The starting design was a 117-residue nanobody (VHH) modelled against profilin, a small actin-binding protein, from a jawed vertebrate. All structures and binding outcomes described here were predicted by computation, and none was measured.

Profilin sequence: MSWQSYVDNLMADGSCQDAAIVGYTDAKYVWASSEGGTFSGITADEIDVIVGKDREAFFTNGLTLGKKKCSVIRDSLPLDGDWTMDIRTKSQGGEPTYNVSVGRAGKVLVLVMGKEGTHGGQLNKKAFSMAEYLRRAGY

Starting nanobody sequence: EVQLVESGGGLVQPGRSLTLSCAASGSIDSDTIMGWYRQAPGKQRELVAAIWQSLSIYADSVKGRFTISRDNAKNSIYLQMNSLRPEDTALYYCARYKVRVGDRVYWGQGTQVTVSS

The predicted pose of the binder on its target:
């Protein structure tokens, strides 16, 4: 089973415009992502911000995902039993904002970006569920 | 209460194939993980394969030889075991659980697979 299969699964219900599986330990890069999406450009420095010890600066300064500027809405990534982070893209040139959720497994992060109007709770559950499956499988 | 019934175990020669089946009494929904675990004498129970929705995960020792599949109409999963080796000898268990922390794991009684000349 390829890592692209996991991205395809996240995209299958049509709620998401982008999805990715991203390593955050010793394989710190995008393992698979939607073709042509924002997440394919995620860098090691961006991953470090997401998983880093500083859980406060990104609320003030925001963060980027594939150079796309974002606000952090809720951070529970370090919290056992939740392991999720909710993010929203910033509008640049009048485009809509989109919700993003991050789920943390043991070695990978699961990222999903909703289409316009997709509720953050739906994305959070999607990221959590995939991350939990991968965590139980050793990832 | 979920009940799981395994079948298809037996004694086979190395290099041969077997198919294990597991029927579940409850429905399989999108939150349900089903899987095969095995326990050899003197060893801890280990994951062999799991399936969630359409995604399958395999232990390294069985990749390329074993295939897990699901039939939602029959509330069943299967394990196709090809190129069997003596080290695959174990009691094979069906398991069912949910994608959430702390959910109870339901186990079947197990079906014995013995690979020997």
């Amino acid at each position: 089973m390829s890592w692209q299969s996991y991205v395809d699964n996240l995209m299958a219900d049509g709620s998401c415009q982008d999805a990715a599986i991203v390593g955050y330990t010793d394989a710190k890069y995008v393992w698979a992502s939607s073709e042509g999406g924002t997440f394919s450009g995620i860098t090691a420095d961006e991953i470090d911000v997401i998983v880093g010890k500083d859980r406060e600066a990104f609320f003030t300064n925001g963060l980027t995902l594939g150079k796309k500027k974002c606000s952090v809405i809720r951070d529970s990534l370090p919290l056992d039993g939740d392991w999720t982070m909710d993010i929203r893209t910033k509008s640049q040139g009048g485009e809509p904002t989109y919700n993003v959720s991050v789920g943390r497994a043991g070695k990978v992060l699961v990222l999903v970006m909703g289409k316009e109007g997709t509720h953050g709770g739906q994305l959070n559950k999607k990221a959590f569920s995939m991350a939990e499956y991968l965590r139980r499988a050793g990832y | 209460e979920v009940q799981l019934v395994e079948s298809g175990g037996g004694l086979v020669q190395p290099g041969r194939s077997l198919t294990l089946s597991c029927a579940a009494s409850g429905s399989i929904d999108s939150d349900t993980i089903m899987g095969w675990y095995r326990q050899a004498p003197g060893k801890q129970r280990e994951l062999v394969a799991a399936i969630w929705q359409s995604l399958s995960i395999y232990a390294d020792s069985v990749k390329g030889r074993f295939t897990i599949s699901r039939d939602n109409a029959k509330n069943s999963i299967y394990l196709q075991m090809n190129s069997l080796r003596p080290e695959d000898t174990a009691l094979y268990y069906c398991a069912r659980y949910k994608v959430r922390v702390g959910d109870r794991v339901y186990w079947g009684q197990g079906t014995q697979v013995t690979v020997s000349s």

Residues are numbered sequentially along each chain, not by an antibody scheme. The nanobody sat against helices near profilin's two termini. In CDR2, Trp52 lay on target Ser129, Met130 and Tyr133, Leu55 and Ile57 each reached target Tyr6 and Tyr133, and Gln53 hydrogen-bonded to target Asn9. CDR1 placed Ile33 against target Tyr133 and Asp31 in a salt bridge with target Lys125. In CDR3, Tyr97 rested on target Arg136, Val99 on Ser129, and Val101 on Gly81, Trp83 and Phe128. Each round mutated the best design so far, termed the baseline, and was compared with it.

## Round 1: I57P/K98R

I57P/K98R was predicted to impair binding severely. Binder Ile57 had lain against target Tyr6, Tyr133 and Ala137, whereas Lys98 only grazed target Arg136. The variant could not be placed reliably, leaving its contacts unknown. Proline may have removed nonpolar contact and distorted the backbone, but its effect was not separated from that of K98R.

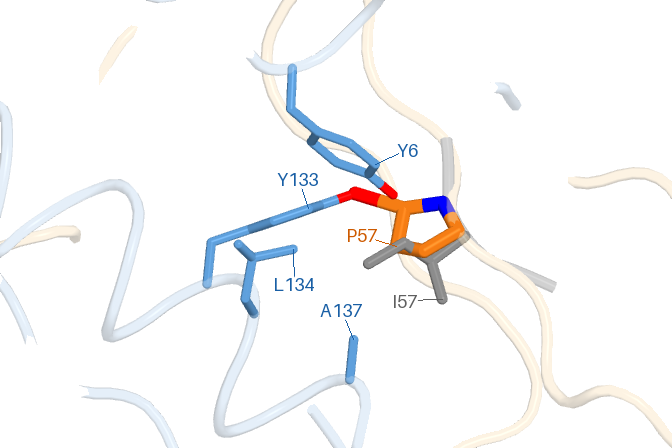
I57P beside target Tyr6, Tyr133, Leu134 and Ala137, with the old side chain gray, the new one orange and target residues blue. Each close-up shows one of several predicted models, with close polar atoms joined by dashes; the text counts only contacts that most of the models share.

## Round 2: L55G/D103E

A large destabilization of the complex was predicted for L55G/D103E. Binder Leu55 had spanned both target helices, touching Ser5, Tyr6, Asn9, Met130 and Tyr133, while Asp103 made only marginal contact with target Arg136. No dependable binding mode emerged. Losing the whole leucine side chain seemed a likelier cause than lengthening a peripheral acid.

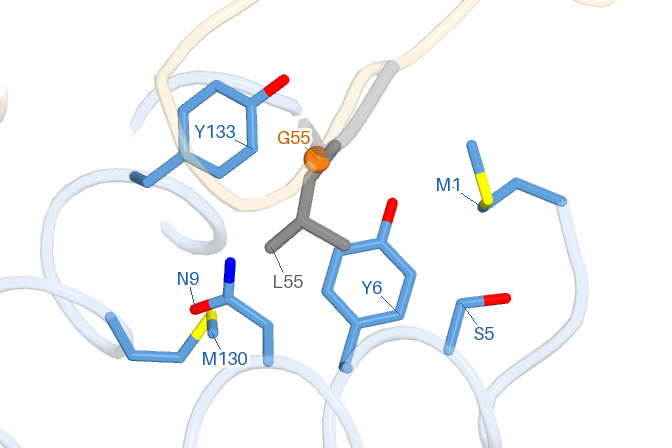
L55G, with the variant laid onto the baseline pose, among target Ser5, Tyr6, Asn9, Met130 and Tyr133.

## Round 3: S56F/D103Q

S56F/D103Q was predicted to impair binding. Binder Ser56 had formed a backbone hydrogen bond with target Tyr6, and Asp103 had lain at the edge of target Arg136. The variant's placement was too uncertain to show whether the bulky phenylalanine or the lost negative charge mattered more.

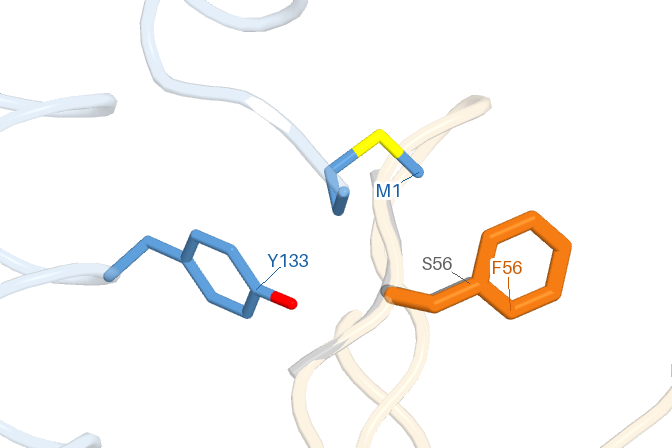
S56F with target Met1 and Tyr133.

## Round 4: W52V/V99Q

With W52V/V99Q, the complex was predicted to be greatly destabilized. Binder Trp52 had covered target Ser129, Met130 and Tyr133, with Val99 also against Ser129. The new contacts could not be assigned. Valine probably could not replace the broad indole ring, although the polar glutamine may have contributed too.

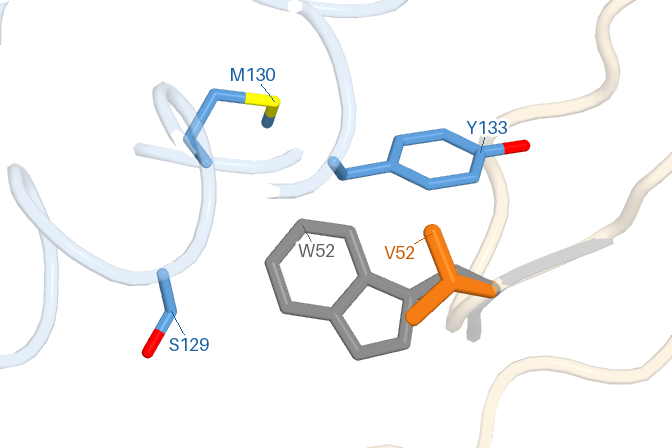
W52V, with the variant superposed on the baseline pose, beside target Ser129, Met130 and Tyr133.

## Round 5: V101R

V101R was predicted to improve binding greatly and became the baseline. In CDR3, valine had rested against target Gly81, Trp83 and Phe128. Arginine kept the Phe128 contact and added a salt bridge to Asp82 in a target loop. It appeared to suit this mixed site because its long side chain can lie along an aromatic ring while delivering a positive charge to a nearby acid.

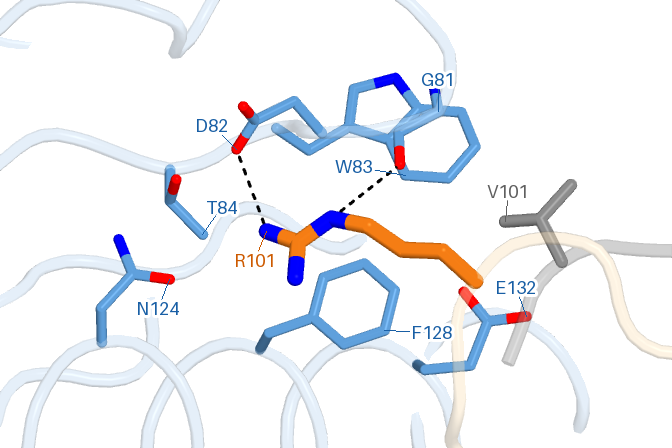
V101R among target Gly81, Asp82, Trp83, Thr84, Asn124 and Phe128.

## Round 6: R100G/V105Y

R100G/V105Y was predicted to stabilize the complex, and both mutations were carried forward. In the baseline, binder Arg100 only brushed target Phe128, and Val105 scarcely reached target Arg136. Gly100 made a backbone hydrogen bond with target Glu132, and Tyr105 lay against Arg136.

Elsewhere, binder Ala50 settled against target Tyr133, Tyr97 reached Glu132 and Asp103 gained a backbone hydrogen bond with Arg136, while Ile57 left target Tyr6. Glycine's flexibility and tyrosine's larger surface may both have helped seat CDR3 on the helix.

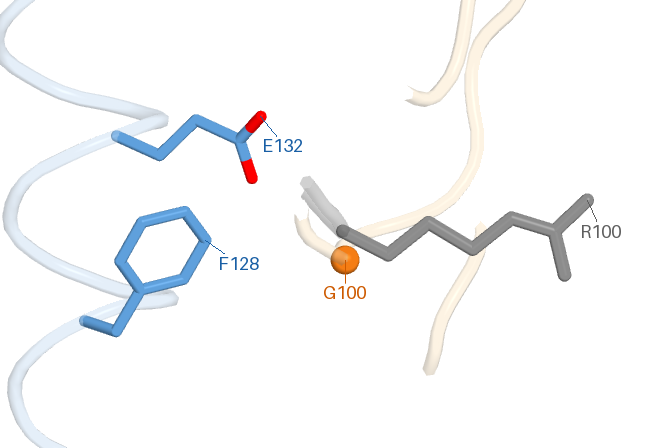
R100G with target Phe128 and Glu132.

## Round 7: W52E

W52E alone was predicted to impair binding severely. Binder Trp52 had combined its contacts on target Ser129, Met130 and Tyr133 with a backbone hydrogen bond to Tyr133. The variant had no reliable placement. A carboxylate is costly to bury and was presumably a poor match for the methionine and aromatic ring on this surface.

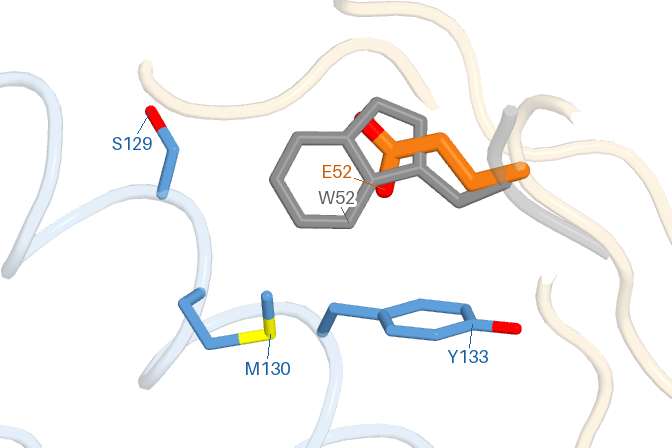
W52E, with the variant laid onto the baseline pose, near target Ser129, Met130 and Tyr133.

## Round 8: I51W/Q53T

I51W/Q53T was predicted to destabilize the complex strongly. Binder Ile51 had hardly contacted target Tyr133, whereas Trp51 formed a backbone hydrogen bond with it. Thr53 preserved the hydrogen bond that Gln53 had made to target Asn9 and added one involving the backbone. These contacts did not explain the loss.

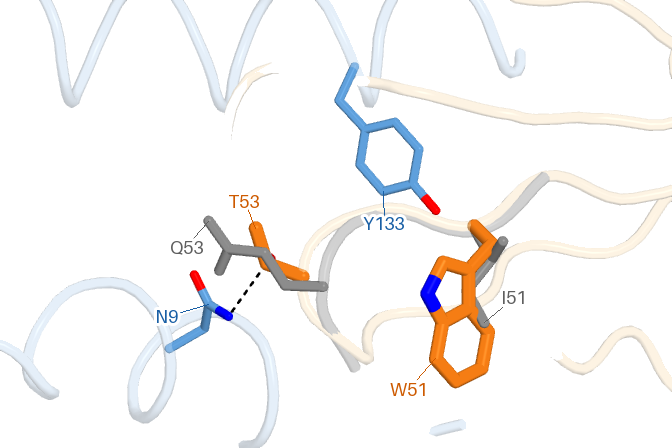
I51W/Q53T with target Asn9 and Tyr133.

## Round 9: R101G/Y105E

For R101G/Y105E, the prediction was sharply impaired binding. Binder Arg101 had engaged target Asp82 and Phe128 and hydrogen-bonded to Asn124, but Gly101 merely skimmed target Glu132. Glu105 replaced the tyrosine's packing against target Arg136 with a salt bridge. Binder Ala50 also lost its packing against target Tyr133, and Trp52 and Asp103 lost their backbone hydrogen bonds. The new charge pair apparently could not offset these losses.

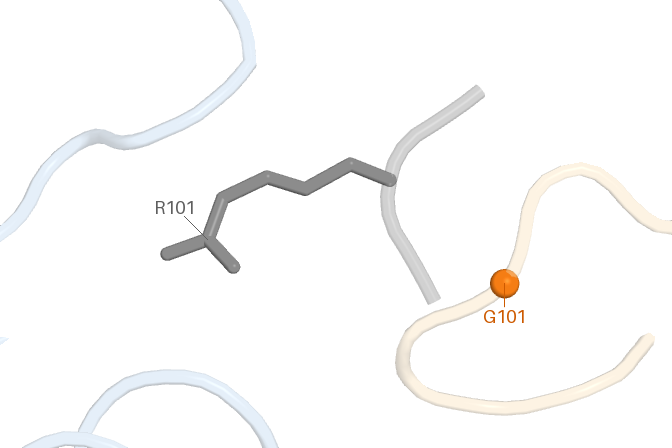
R101G, with the old binder laid onto the new pose and no target residue near enough to be drawn.

## Round 10: R101K/Y105H

R101K/Y105H was predicted to destabilize the complex greatly. Binder Lys101 retained the salt bridge to target Asp82 and the contact with Phe128, but lacked the hydrogen bond to Asn124 and lay near the positively charged target Arg74. His105 still rested on target Arg136 and also hydrogen-bonded to it.

Binder Asp103 lost its backbone bond, while Leu55, Ile57 and Lys63 gained contacts with target Tyr133, Tyr6 and Tyr139, respectively. The result suggested that arginine's branched hydrogen-bonding group, tyrosine's larger ring, or both were hard to replace.

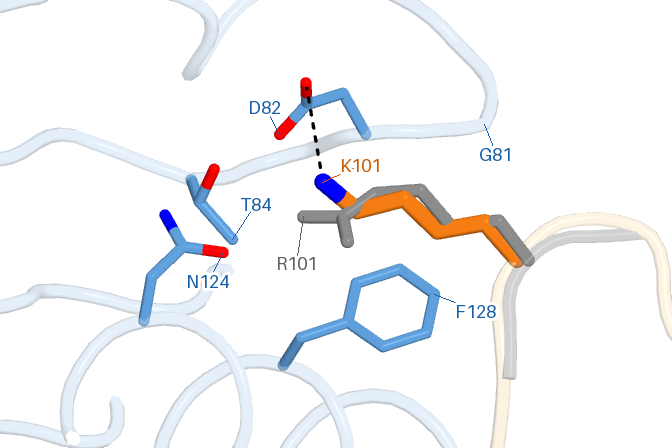
R101K among target Gly81, Asp82, Thr84, Asn124 and Phe128.

## Round 11: Y97E/V99L

A severe impairment of binding was predicted for Y97E/V99L. Binder Tyr97 had lain across target Glu132 and Arg136. Glu97 formed a salt bridge with Arg136 but brought its charge close to Glu132, a plausible source of repulsion. Leu99 kept the contact with target Ser129 and extended to Glu132. Binder Asp31 regained its salt bridge with target Lys125, but Leu47, Ala50 and Asp103 lost interactions along the C-terminal helix.

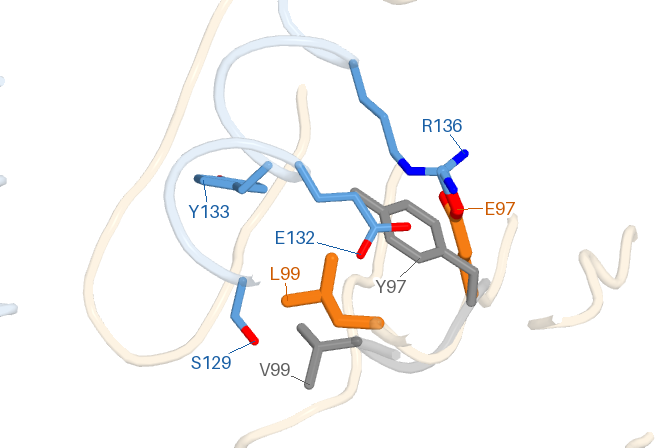
Y97E/V99L with target Ser129, Glu132, Tyr133 and Arg136.

## Round 12: I57W/D103W

I57W/D103W was predicted to destabilize the complex severely. Binder Ile57 had fitted against target Tyr133 and Ala137, and Asp103 had made a backbone hydrogen bond with target Arg136. Either tryptophan may have been too large for its site, but the modelled arrangement was too uncertain to tell.

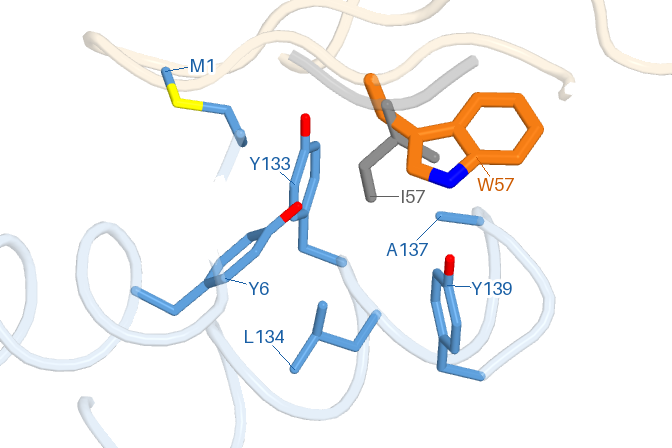
I57W among target Tyr6, Tyr133, Leu134, Ala137 and Tyr139.

## Round 13: Q53E/V99L

Q53E/V99L was predicted to impair binding greatly. Binder Glu53 hydrogen-bonded to target Asn9 as glutamine had, while Leu99 met target Glu132 and Tyr133 instead of Ser129. Binder Ala50 and Tyr97 lost their packing against Tyr133 and Glu132, respectively, and Arg101 lost its bond to target Asn124. The larger leucine may have displaced CDR3, though a cost from the added charge could not be excluded.

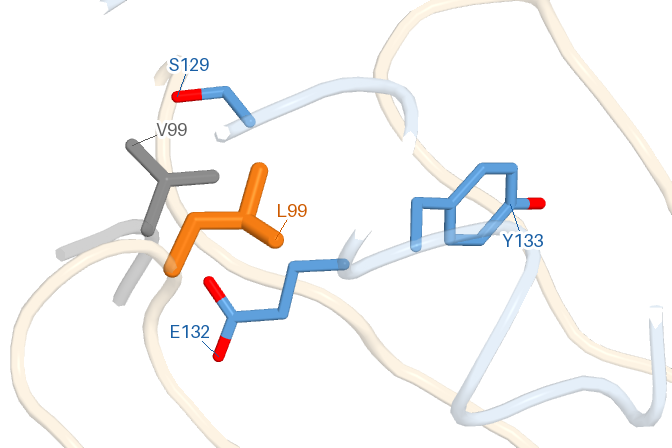
V99L beside target Ser129, Glu132 and Tyr133.

## Round 14: Y97Q

The single mutation Y97Q was predicted to destabilize the complex strongly. Binder Gln97 hydrogen-bonded to target Glu132 and Arg136, where the tyrosine had lain against them. Framework Leu47 shifted from target Ala137 to Arg136, binder Arg101 and Tyr105 gained hydrogen bonds, and Asp103 lost its backbone bond. Together with round 11, this suggested that an aromatic surface at position 97 was worth more than added polar pairing.

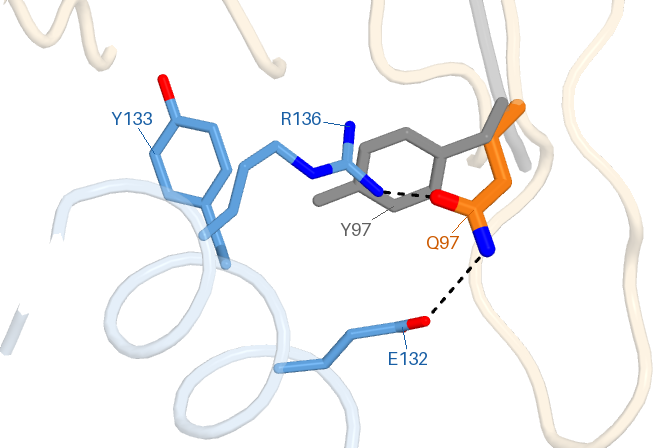
Y97Q with target Glu132, Tyr133 and Arg136.

## Round 15: S54D/D103S

S54D/D103S was predicted to improve binding and became the new baseline. Binder Ser54 had only grazed target Asn9, whereas Asp54 hydrogen-bonded to it, consistent with a carboxylate being a good acceptor. Ser103 kept the backbone hydrogen bond with target Arg136, so that bond did not require an acidic side chain. Binder Ile57 also regained contact with target Tyr6. Neither mutation was tested alone, leaving their shares of the gain unresolved.

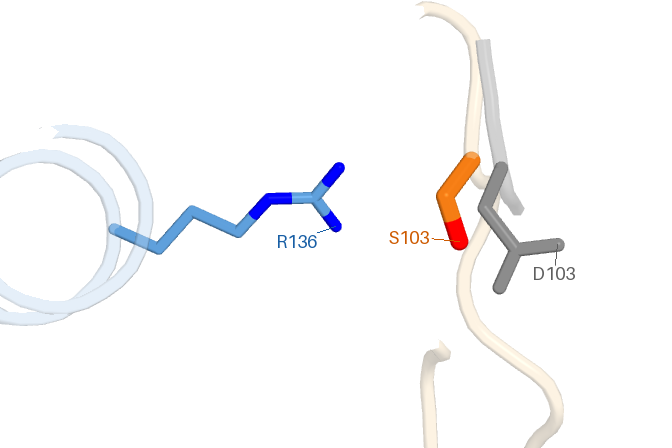
D103S beside target Arg136.

## Round 16: I57V/R101Q

Impaired binding was predicted for I57V/R101Q. Binder Val57 held target Tyr133 and Ala137 but no longer reached Tyr6, and Ala50 lost its packing against Tyr133. Gln101 stayed on target Phe128 but gave up the salt bridge to Asp82 and the hydrogen bonds to Thr84 and Asn124. These losses seemed to outweigh any relief from removing a positive charge near target Arg74.

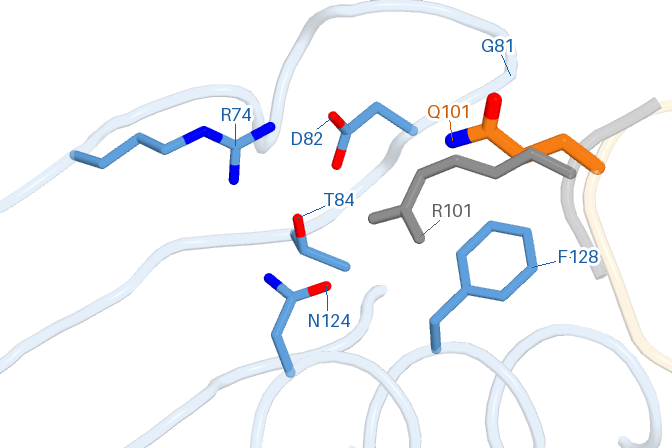
R101Q among target Arg74, Asp82, Thr84, Asn124 and Phe128.

## Round 17: W52T

W52T was predicted to destabilize the complex greatly. Binder Trp52 had still covered target Ser129, Met130 and Tyr133, and the threonine variant could not be positioned with any certainty. Nonpolar, acidic and small polar replacements had now all fared poorly, the latter two as single mutations, which pointed to a need for the large ring.

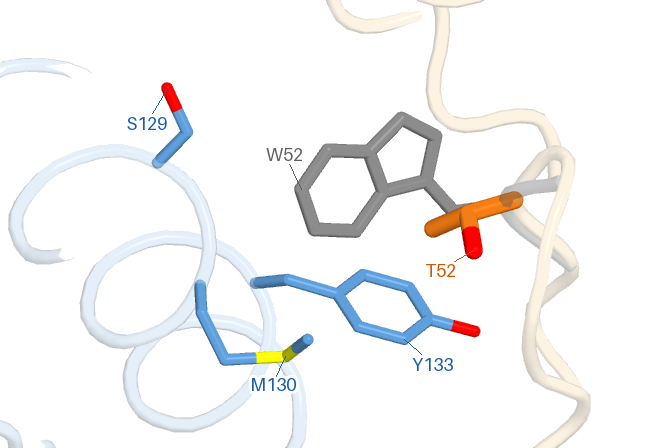
W52T, with the variant superposed on the baseline pose, beside target Ser129, Met130 and Tyr133.

## Round 18: I33V/S56P

I33V/S56P was predicted to leave binding essentially unchanged and was not carried forward. Binder Val33 contacted target Tyr133 as isoleucine had. Ser56 had only brushed target Met1, Tyr6 and Tyr133, whereas Pro56 rested on Met1 and made a backbone hydrogen bond with Tyr6. Binder Ala50 and Ile57 lost their packing against Tyr133 and Tyr6, respectively, so gains and losses may have cancelled.

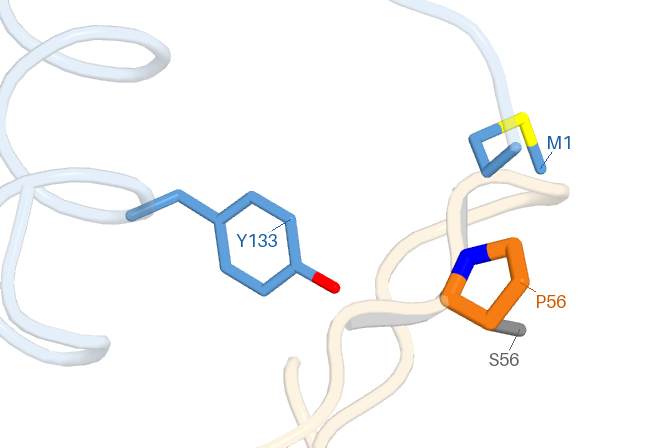
S56P with target Met1 and Tyr133.

## Final design and preferences of the site

The best design overall was that of round 15. It carried S54D/R100G/V101R/D103S/V105Y, which together were predicted to improve binding greatly over the start, and its interface was modelled with confidence.

Final nanobody sequence: EVQLVESGGGLVQPGRSLTLSCAASGSIDSDTIMGWYRQAPGKQRELVAAIWQDLSIYADSVKGRFTISRDNAKNSIYLQMNSLRPEDTALYYCARYKVGRGSRYYWGQGTQVTVSS

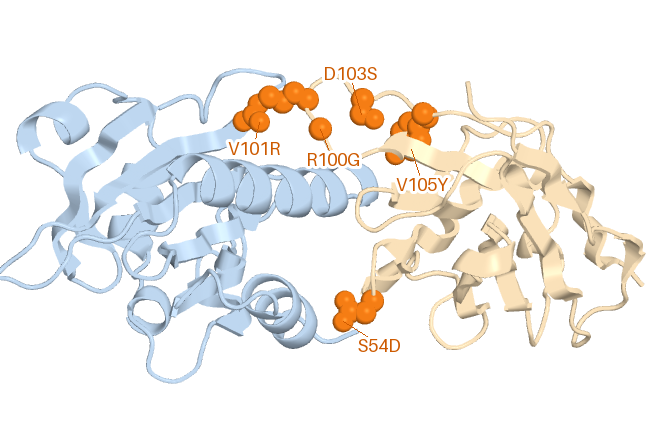
The whole final complex, with profilin pale blue, the nanobody pale orange and the side chains that differ from the start as orange spheres.

The predictions favored a nonpolar core over target Tyr6, Met130 and Tyr133, built from a large aromatic ring at binder position 52 and aliphatic side chains at 55 and 57. At its rim, polar Gln53 and Asp54 hydrogen-bonded to target Asn9.

In CDR3, they favored arginine at 101, the only improvement isolated by a single mutation, where it paired with target Asp82, lay on Phe128 and hydrogen-bonded to Thr84 and Asn124. Target Glu132 and Arg136 were best served by tyrosines at binder positions 97 and 105, with small residues at 100 and 103 making backbone hydrogen bonds and a compact valine alongside at 99.

The predictions argued against shrinking binder Trp52 or trading the ring of Tyr97 for a flexible polar side chain. On the weaker evidence of paired mutations, they also disfavored replacing Arg101, removing the Leu55 side chain, putting proline or tryptophan at 57, and enlarging Val99. Acids facing target Arg136 formed salt bridges, yet both variants carrying them at 97 or 105 were predicted to bind far more weakly, suggesting that this charged patch favors aromatic packing over simple charge pairing.